Side-chain replacements in a nanobody directed at an MmcQ/YjbR family protein

The starting design was a 123-residue nanobody that sat against a Povalibacter MmcQ/YjbR family DNA-binding protein mainly through its third hypervariable loop, CDR3. All structures and binding outcomes described here were computed, not measured. Residues are numbered sequentially along each chain, without an antibody numbering scheme.

Target sequence: MIRTDEVIRLAMALPGTDEHDHWGHRGFRVGEHTYAVLWPVESIAILKLSQDDQHALLSMDPYTFTVDQWAEQGWTKVLLKGITSSDFADQLERAWRLVAPKSALKALDARRG

Starting nanobody: QVQLQESGGGLVQAGGSLRVSCAASGRISSDYIMAWFRQAPGKEREFLAAMFSDGSTSYGDSVRGRFTISRDYAKNSVDLQLDGLRPEDTAVYYCAALPESGFFDPISRIKYWGQGTQVTVSS

The binder's Ile33, Ala35, Phe37, Phe47, Ala50 and Leu98 surrounded Trp23, on a target loop, while Ser58 in CDR2 hydrogen-bonded to that residue's backbone. In CDR3, Phe103 lay against the target's His22, Trp23 and Trp70, and Phe104 occupied a largely hydrophobic pocket formed by the target's His22, Val37, Ile46, Trp70 and Trp75. Each candidate was compared with the template, the best design up to that point.

The first candidate had valine in place of Leu98, alanine in place of Ser101 and aspartate in place of Gly102, all in CDR3. Leu98 had rested on target Trp23, Ser101 had grazed target Trp70 and Gln73, and Gly102 had no steady partner. Predicted binding improved, and this became the template. Val98 still met Trp23, Asp102 remained unengaged, and the Ala101 backbone gained a hydrogen bond to Gln73, possibly explaining the gain.

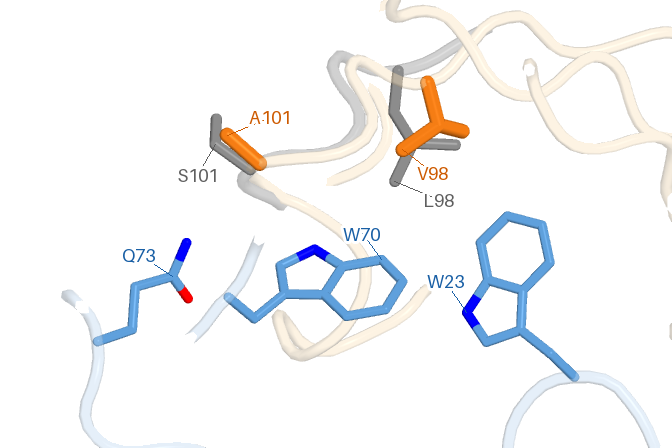
Ala101 and Val98 near target Trp23, Trp70 and Gln73, with old side chains gray, new ones orange and target residues blue. Throughout, dashed lines are the polar contacts of just the one model drawn; the text goes by what most predictions agree on, which may be fewer bonds.

The next candidate put alanine in place of the hydrogen-bonding Ser58, and methionine and leucine in place of the closely packed Phe103 and Phe104. Its predicted affinity sank far below the template's. No reliable pose emerged, perhaps because both aromatic rings and a hydroxyl were removed together.

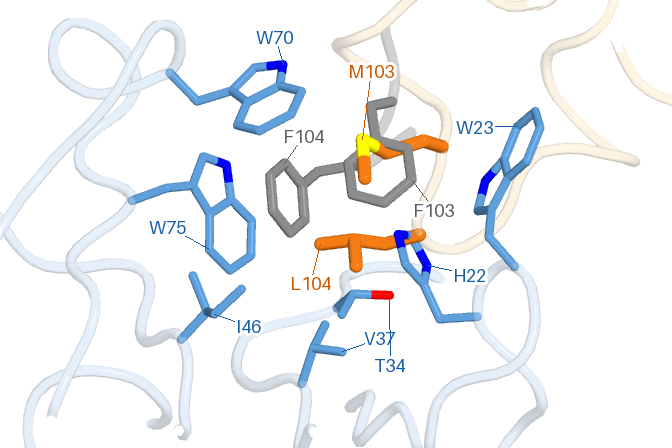
Leu104 and Met103 overlaid on the template pose, near target His22, Trp23 and Trp70.

Glutamine was then tried in place of Ala101, the partner of target Gln73, with tryptophan in place of Phe104 in the pocket and asparagine in place of Ile107, which skimmed target Asp21. The modelled interaction was severely undermined. The binder's position was uncertain; an indole may have been too large for the pocket.

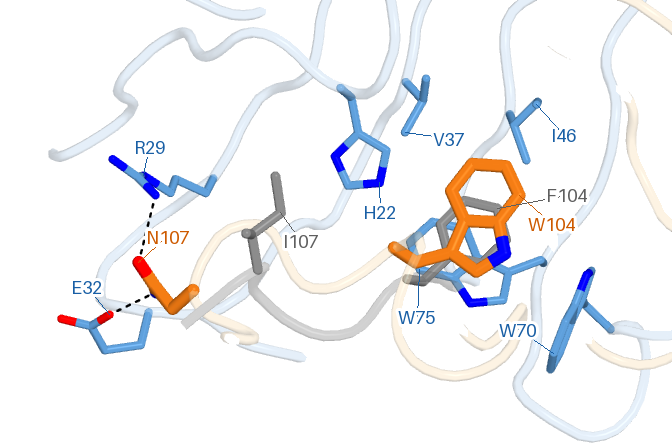
Trp104 and Asn107 with target His22, Val37, Ile46, Trp70 and Trp75.

Another candidate had serine in place of the unengaged Asp31 in CDR1, alanine in place of Ser58, and serine in place of Glu100, whose backbone bonded to target Trp70. These replacements were predicted to make it bind worse. Ser31 stayed unengaged, Ser100 kept the backbone bond and Phe104 gained one to target Thr34. Ala58, lacking a hydroxyl, lost the bond to target Trp23, a plausible cost.

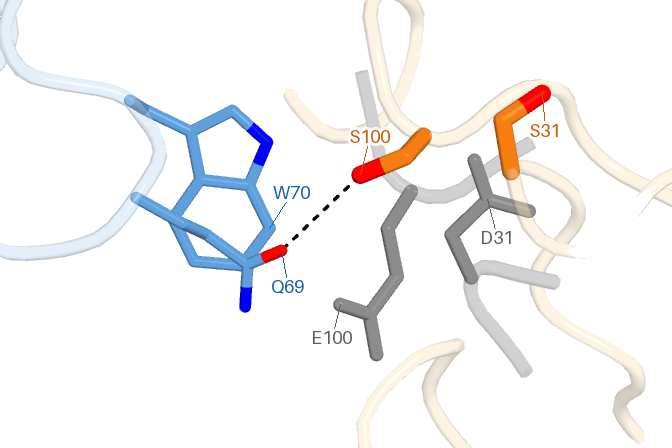
Ser100 and Ser31, shown with target Gln69 and Trp70.

Tryptophan in place of Ser58 came with valine in place of Phe103 and tyrosine in place of Phe104, altering contacts with both the target's Trp23 loop and its pocket. Of the two designs, the template was the better predicted binder. Trp58 packed against target Trp23 and Trp39, Tyr104 filled the pocket and bonded through its backbone to target Thr34, and binder Phe52 reached target Trp70. These additions apparently did not offset losing the Ser58 bond and the packing of Phe103 on target His22, although Val103 kept its backbone bonds.

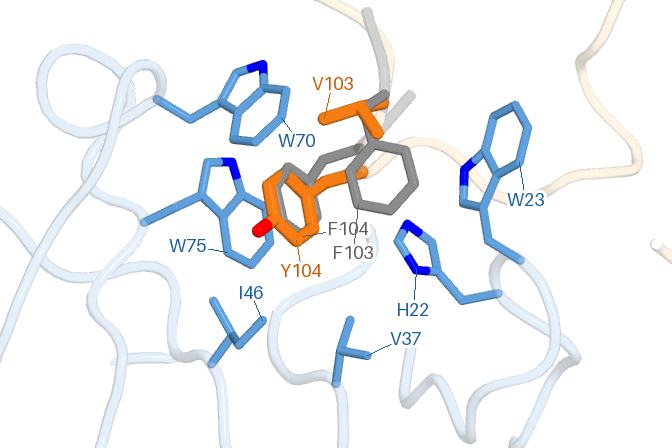
Tyr104 and Val103 among target His22, Trp23, Trp70 and Trp75.

In CDR1, leucine in place of Ile33 and valine in place of Ala35, both neighbours of target Trp23, were combined with leucine in place of Phe104. This left a much weaker predicted binder. It had no dependable pose, possibly because leucine could not cover the pocket as a flat ring did.

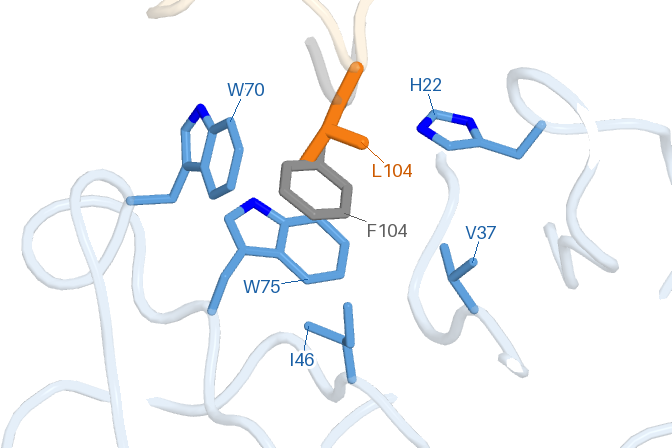
Leu104 overlaid on the template pose, near target Val37, Ile46 and Trp75.

Lysines in place of Glu100 and Ala101, whose backbones bonded to target Trp70 and Gln73, accompanied histidine in place of the pocket residue Phe104. In predicted binding, this was a long step backward. No convincing complex formed; a polar imidazole probably suited the hydrophobic pocket poorly, though the added positive charges may also have mattered.

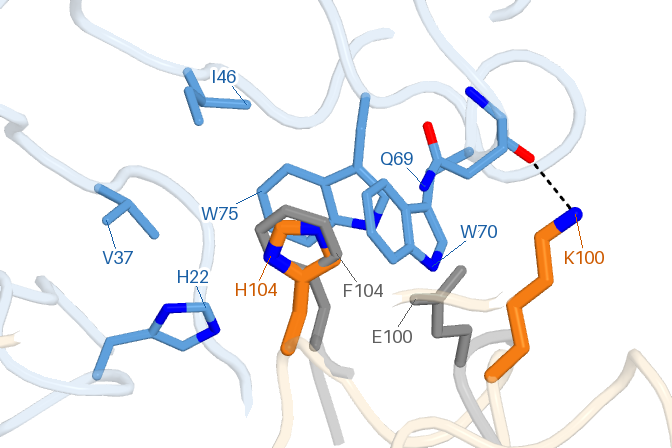
His104 and Lys100 near target His22, Gln69, Trp70 and Trp75.

The following candidate had threonine in place of Tyr59 in CDR2, leucine in place of Phe103 and asparagine in place of Asp105. Beside the extensive packing of Phe103, Tyr59 had only brushed target Gly24, and Asp105 target His22. Computed affinity fell far below the template's. The pose was unresolved, consistent with a role for the Phe103 ring or for Asp105 in shaping CDR3.

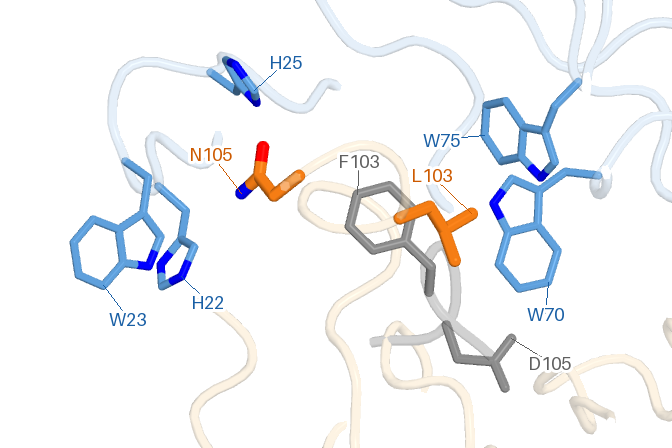
Leu103 and Asn105 near target His22, Trp23 and Trp70.

Tryptophan in place of Ser58, the backbone partner of target Trp23, returned with asparagine and leucine in place of the packed Phe103 and Phe104. The predicted interaction was badly undermined. Trp58 had earlier been compatible with a defined pose, so the lack of one here pointed toward the CDR3 replacements.

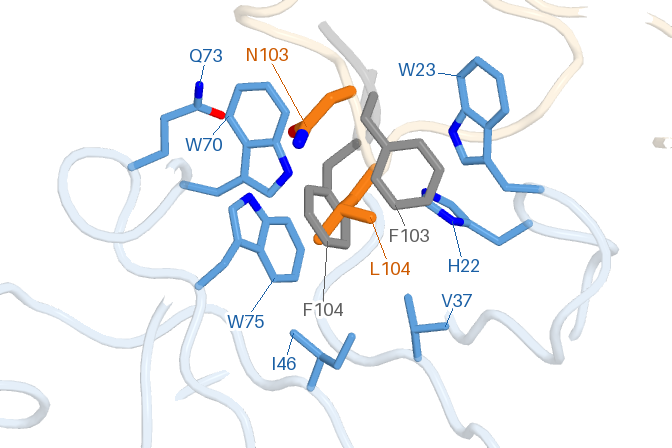
Leu104 and Asn103 with target His22, Trp23, Trp70 and Trp75.

Next came leucine in place of Glu100, serine in place of Asp105 and asparagine in place of Pro106, residues that had respectively bonded to target Trp70, grazed target His22 and rested on target Glu32. The variant was predicted to bind far worse. It could not be placed with confidence, and those modest contacts did not readily explain why.

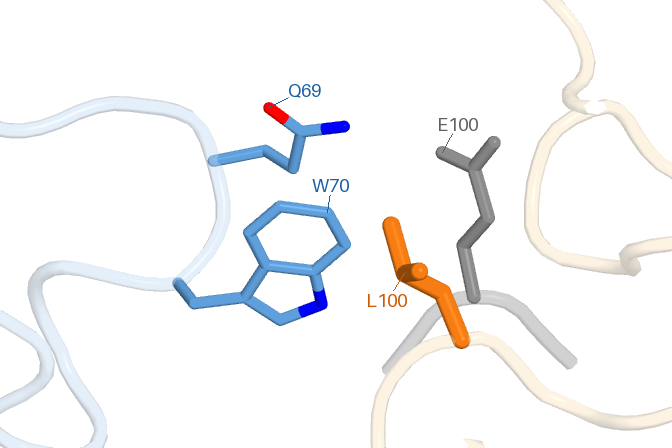
Leu100 overlaid on the template pose, beside target Gln69 and Trp70.

Aspartate in place of Tyr59, methionine in place of Val98 and aspartate in place of Glu100 altered residues beside target Gly24, Trp23 and Trp70, respectively. The template was by far the better predicted binder. Met98 still met Trp23, Asp100 added packing on target Gln69 and Trp70 and a further bond to the latter, and binder Phe52 and Ser53 found new partners. However, Asp59 was unengaged and Ser58 lost its bond to Trp23, suggesting that extra contacts elsewhere did not compensate for a loosened CDR2 hold on that loop.

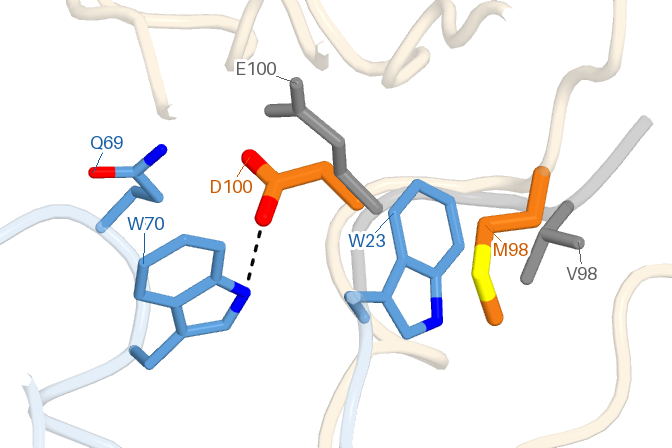
Asp100 and Met98 near target Trp23, Gln69 and Trp70.

Valine in place of Ile33 and leucine in place of Ala35, both bordering target Trp23, were joined by leucine in place of Phe104 in the pocket. The result was a far weaker modelled binder. Again no pose was trustworthy; crowding around Trp23 or loss of the ring could have been responsible.

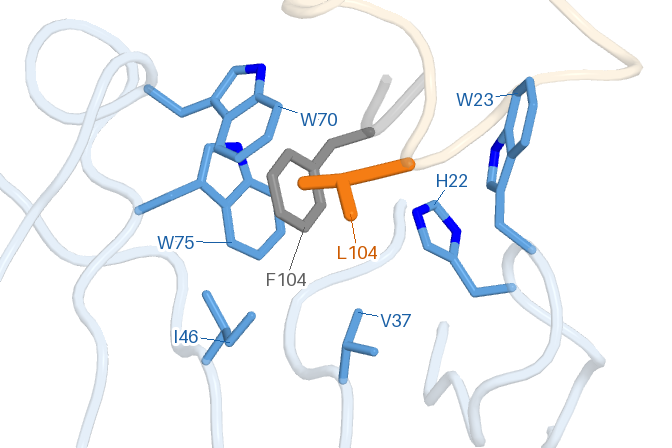
Leu104 overlaid on the template pose, near target His22, Trp23 and Trp75.

A further candidate kept Phe104 but had valine in place of Ile33, threonine in place of Tyr59 and asparagine in place of Phe103, all of which had touched the target's Trp23 or Gly24. Predicted binding took a large step backward. The binder adopted a different pose, with Asn103 bonded to target Asp68, Val33 grazing target Trp70 and Thr59 unengaged. Smaller side chains had probably weakened the grip on Trp23.

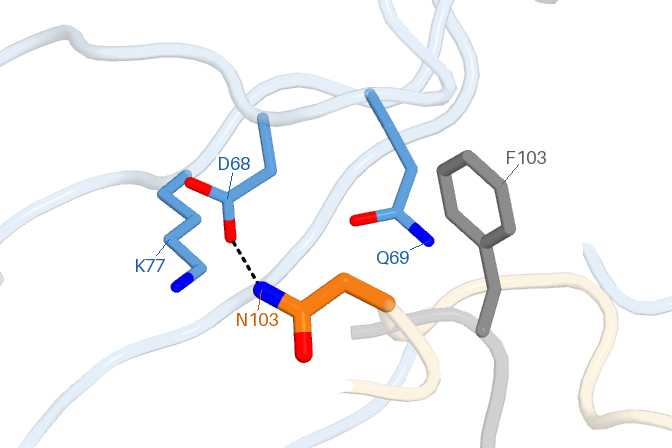
Asn103 near target Asp68, Gln69 and Lys77, with the template overlaid on the variant's pose.

Threonine in place of Ala35, tyrosine in place of Phe104 and isoleucine in place of Pro106 changed residues facing target Trp23, the pocket and target Glu32. Expected affinity dropped well below the template's. Thr35 and Tyr104 preserved their contacts, while Ile106 only skimmed Glu32 and its neighbours, so the contacts left the size of the loss unexplained.

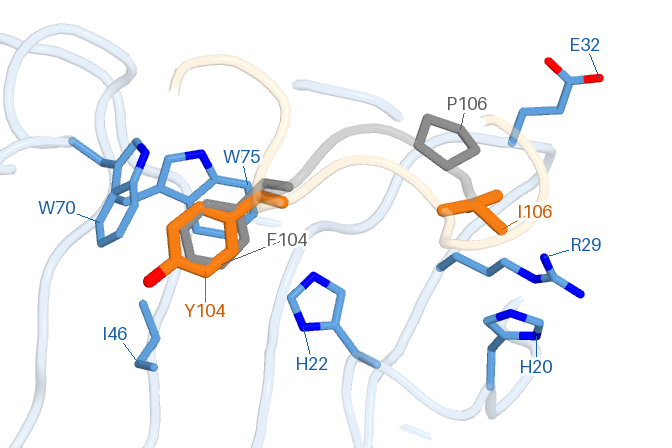
Tyr104 and Ile106 with target His22, Glu32, Trp70 and Trp75.

Glutamine in place of Ser58 and isoleucine in place of Val98, both partners of target Trp23, came with serine in place of Asp105, near target His22. The computed interaction was greatly undermined. No firm pose was found, as in every candidate lacking Asp105, hinting that this residue supported the CDR3 conformation.

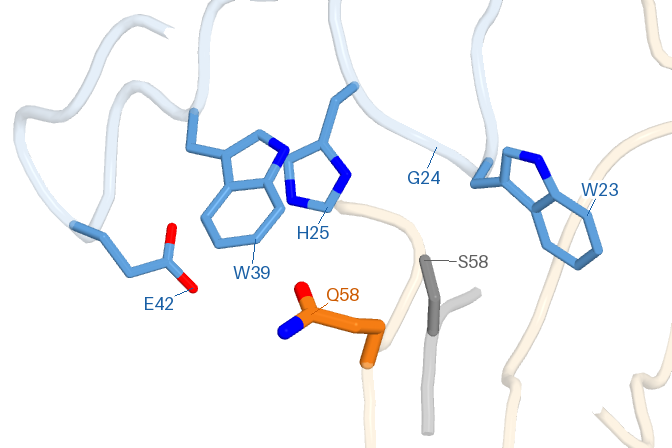
Gln58 near target Trp23, Gly24 and His25.

Methionine was tried in place of Val98, against target Trp23, with leucine in place of the pocket's Phe104 and phenylalanine in place of Ile110, a CDR3 residue without steady contact. Together they were predicted to make binding much worse. The pose was indeterminate, as it had been whenever leucine occupied position 104.

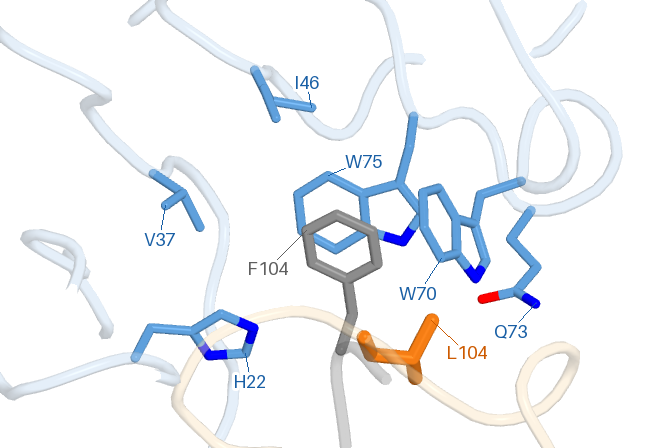
Leu104 overlaid on the template pose, near target Ile46, Trp70 and Trp75.

Valine in place of Ala101, tyrosine in place of Phe104 and glutamine in place of Ile107 altered contacts with target Gln73, the pocket and target Asp21. Prediction strongly favored the template. The pose shifted: Val101 lost the Gln73 bond, Gln107 bonded to target His33, and Tyr104 bonded to target His22 and Asp68 but left Val37. The new polar contacts may have come at the expense of close packing.

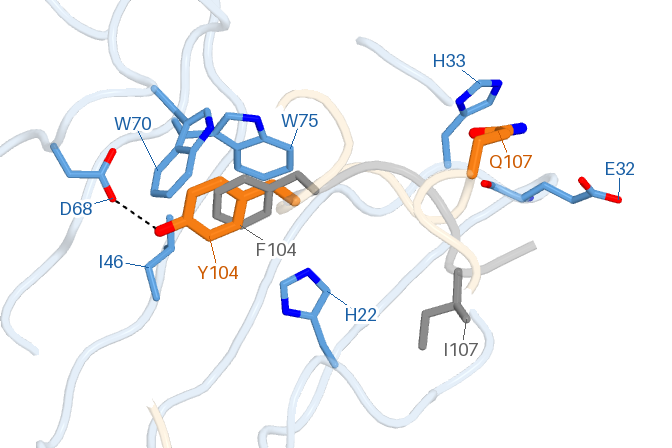
Tyr104 and Gln107 with target His22, His33, Asp68 and Trp75.

Asparagine in place of Ser58 accompanied glycine in place of Pro106 and tyrosine in place of Ile107. The old residues had bonded to target Trp23, rested on target Glu32 and skimmed target Asp21, respectively. This left a much stronger predicted binder, which became the template. Asn58 kept the Trp23 backbone bond and added one to target His25. Tyr107 packed on Asp21 and Trp23, hydrogen-bonding to the former and to the latter's backbone. Gly106 only brushed the target and Ala35 lost contact with Trp23. Glycine's flexibility may have let the tyrosine settle, although no replacement was tested alone.

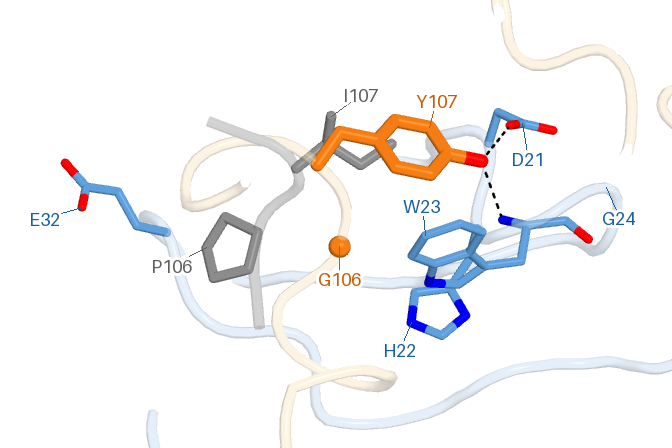
Tyr107 and Gly106 beside target Asp21, His22 and Trp23.

On this template, serine was put in place of Asn58, the partner of target Trp23 and His25, with methionine in place of Val98, against Trp23, and tyrosine in place of Phe104, in the pocket. Predicted binding showed neither a clear gain nor a loss, and the template was retained. Ser58 kept only the Trp23 bond, Met98 maintained its packing, and Tyr104 filled the pocket while bonding to target His22 and Asp68. Gains and losses may have balanced, or each may have been small.

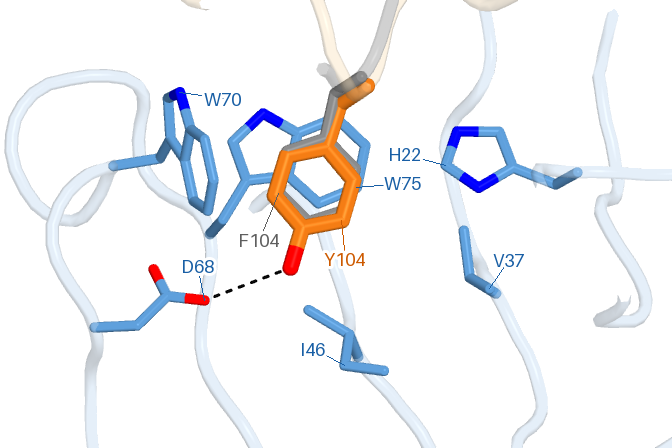
Tyr104 among target His22, Val37, Ile46, Asp68, Trp70 and Trp75.

The best design overall therefore carried Asn58, Val98, Ala101, Asp102, Gly106 and Tyr107. It was predicted to bind far better than the starting nanobody, with a confidently modelled interface.

Final nanobody: QVQLQESGGGLVQAGGSLRVSCAASGRISSDYIMAWFRQAPGKEREFLAAMFSDGSTNYGDSVRGRFTISRDYAKNSVDLQLDGLRPEDTAVYYCAAVPEADFFDGYSRIKYWGQGTQVTVSS

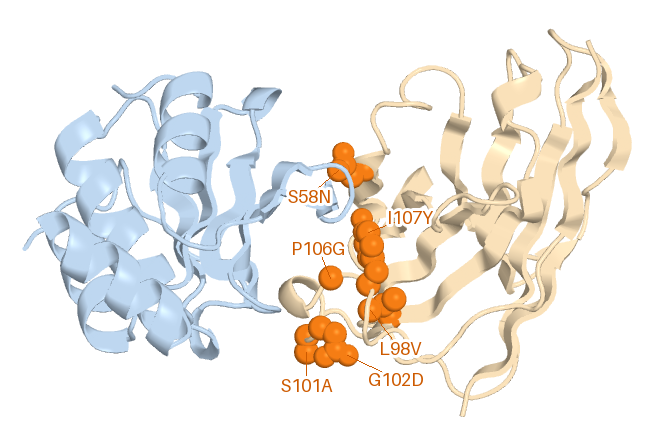
The final complex, with the target pale blue, the binder pale orange and side chains differing from the start as orange spheres.

The predictions favored a binder that enclosed the target's Trp23 with hydrophobic side chains at positions 33, 47, 50, 98 and 103, and filled the neighbouring pocket with a six-membered aromatic ring at 104. Phenylalanine served best at 103 and suited 104, where tyrosine was tolerated in one setting. They also favored a short hydrogen-bonding side chain at 58, backbone bonds from 100 and 101 to the target's Trp70 and Gln73, and tyrosine at 107, alongside glycine at 106, reaching the target's Asp21 and Trp23. Although replacements always came in groups, the predictions argued against leucine, histidine or tryptophan at 104, non-aromatic residues at 103, larger side chains at 35 or 101, and removing Tyr59 or Asp105.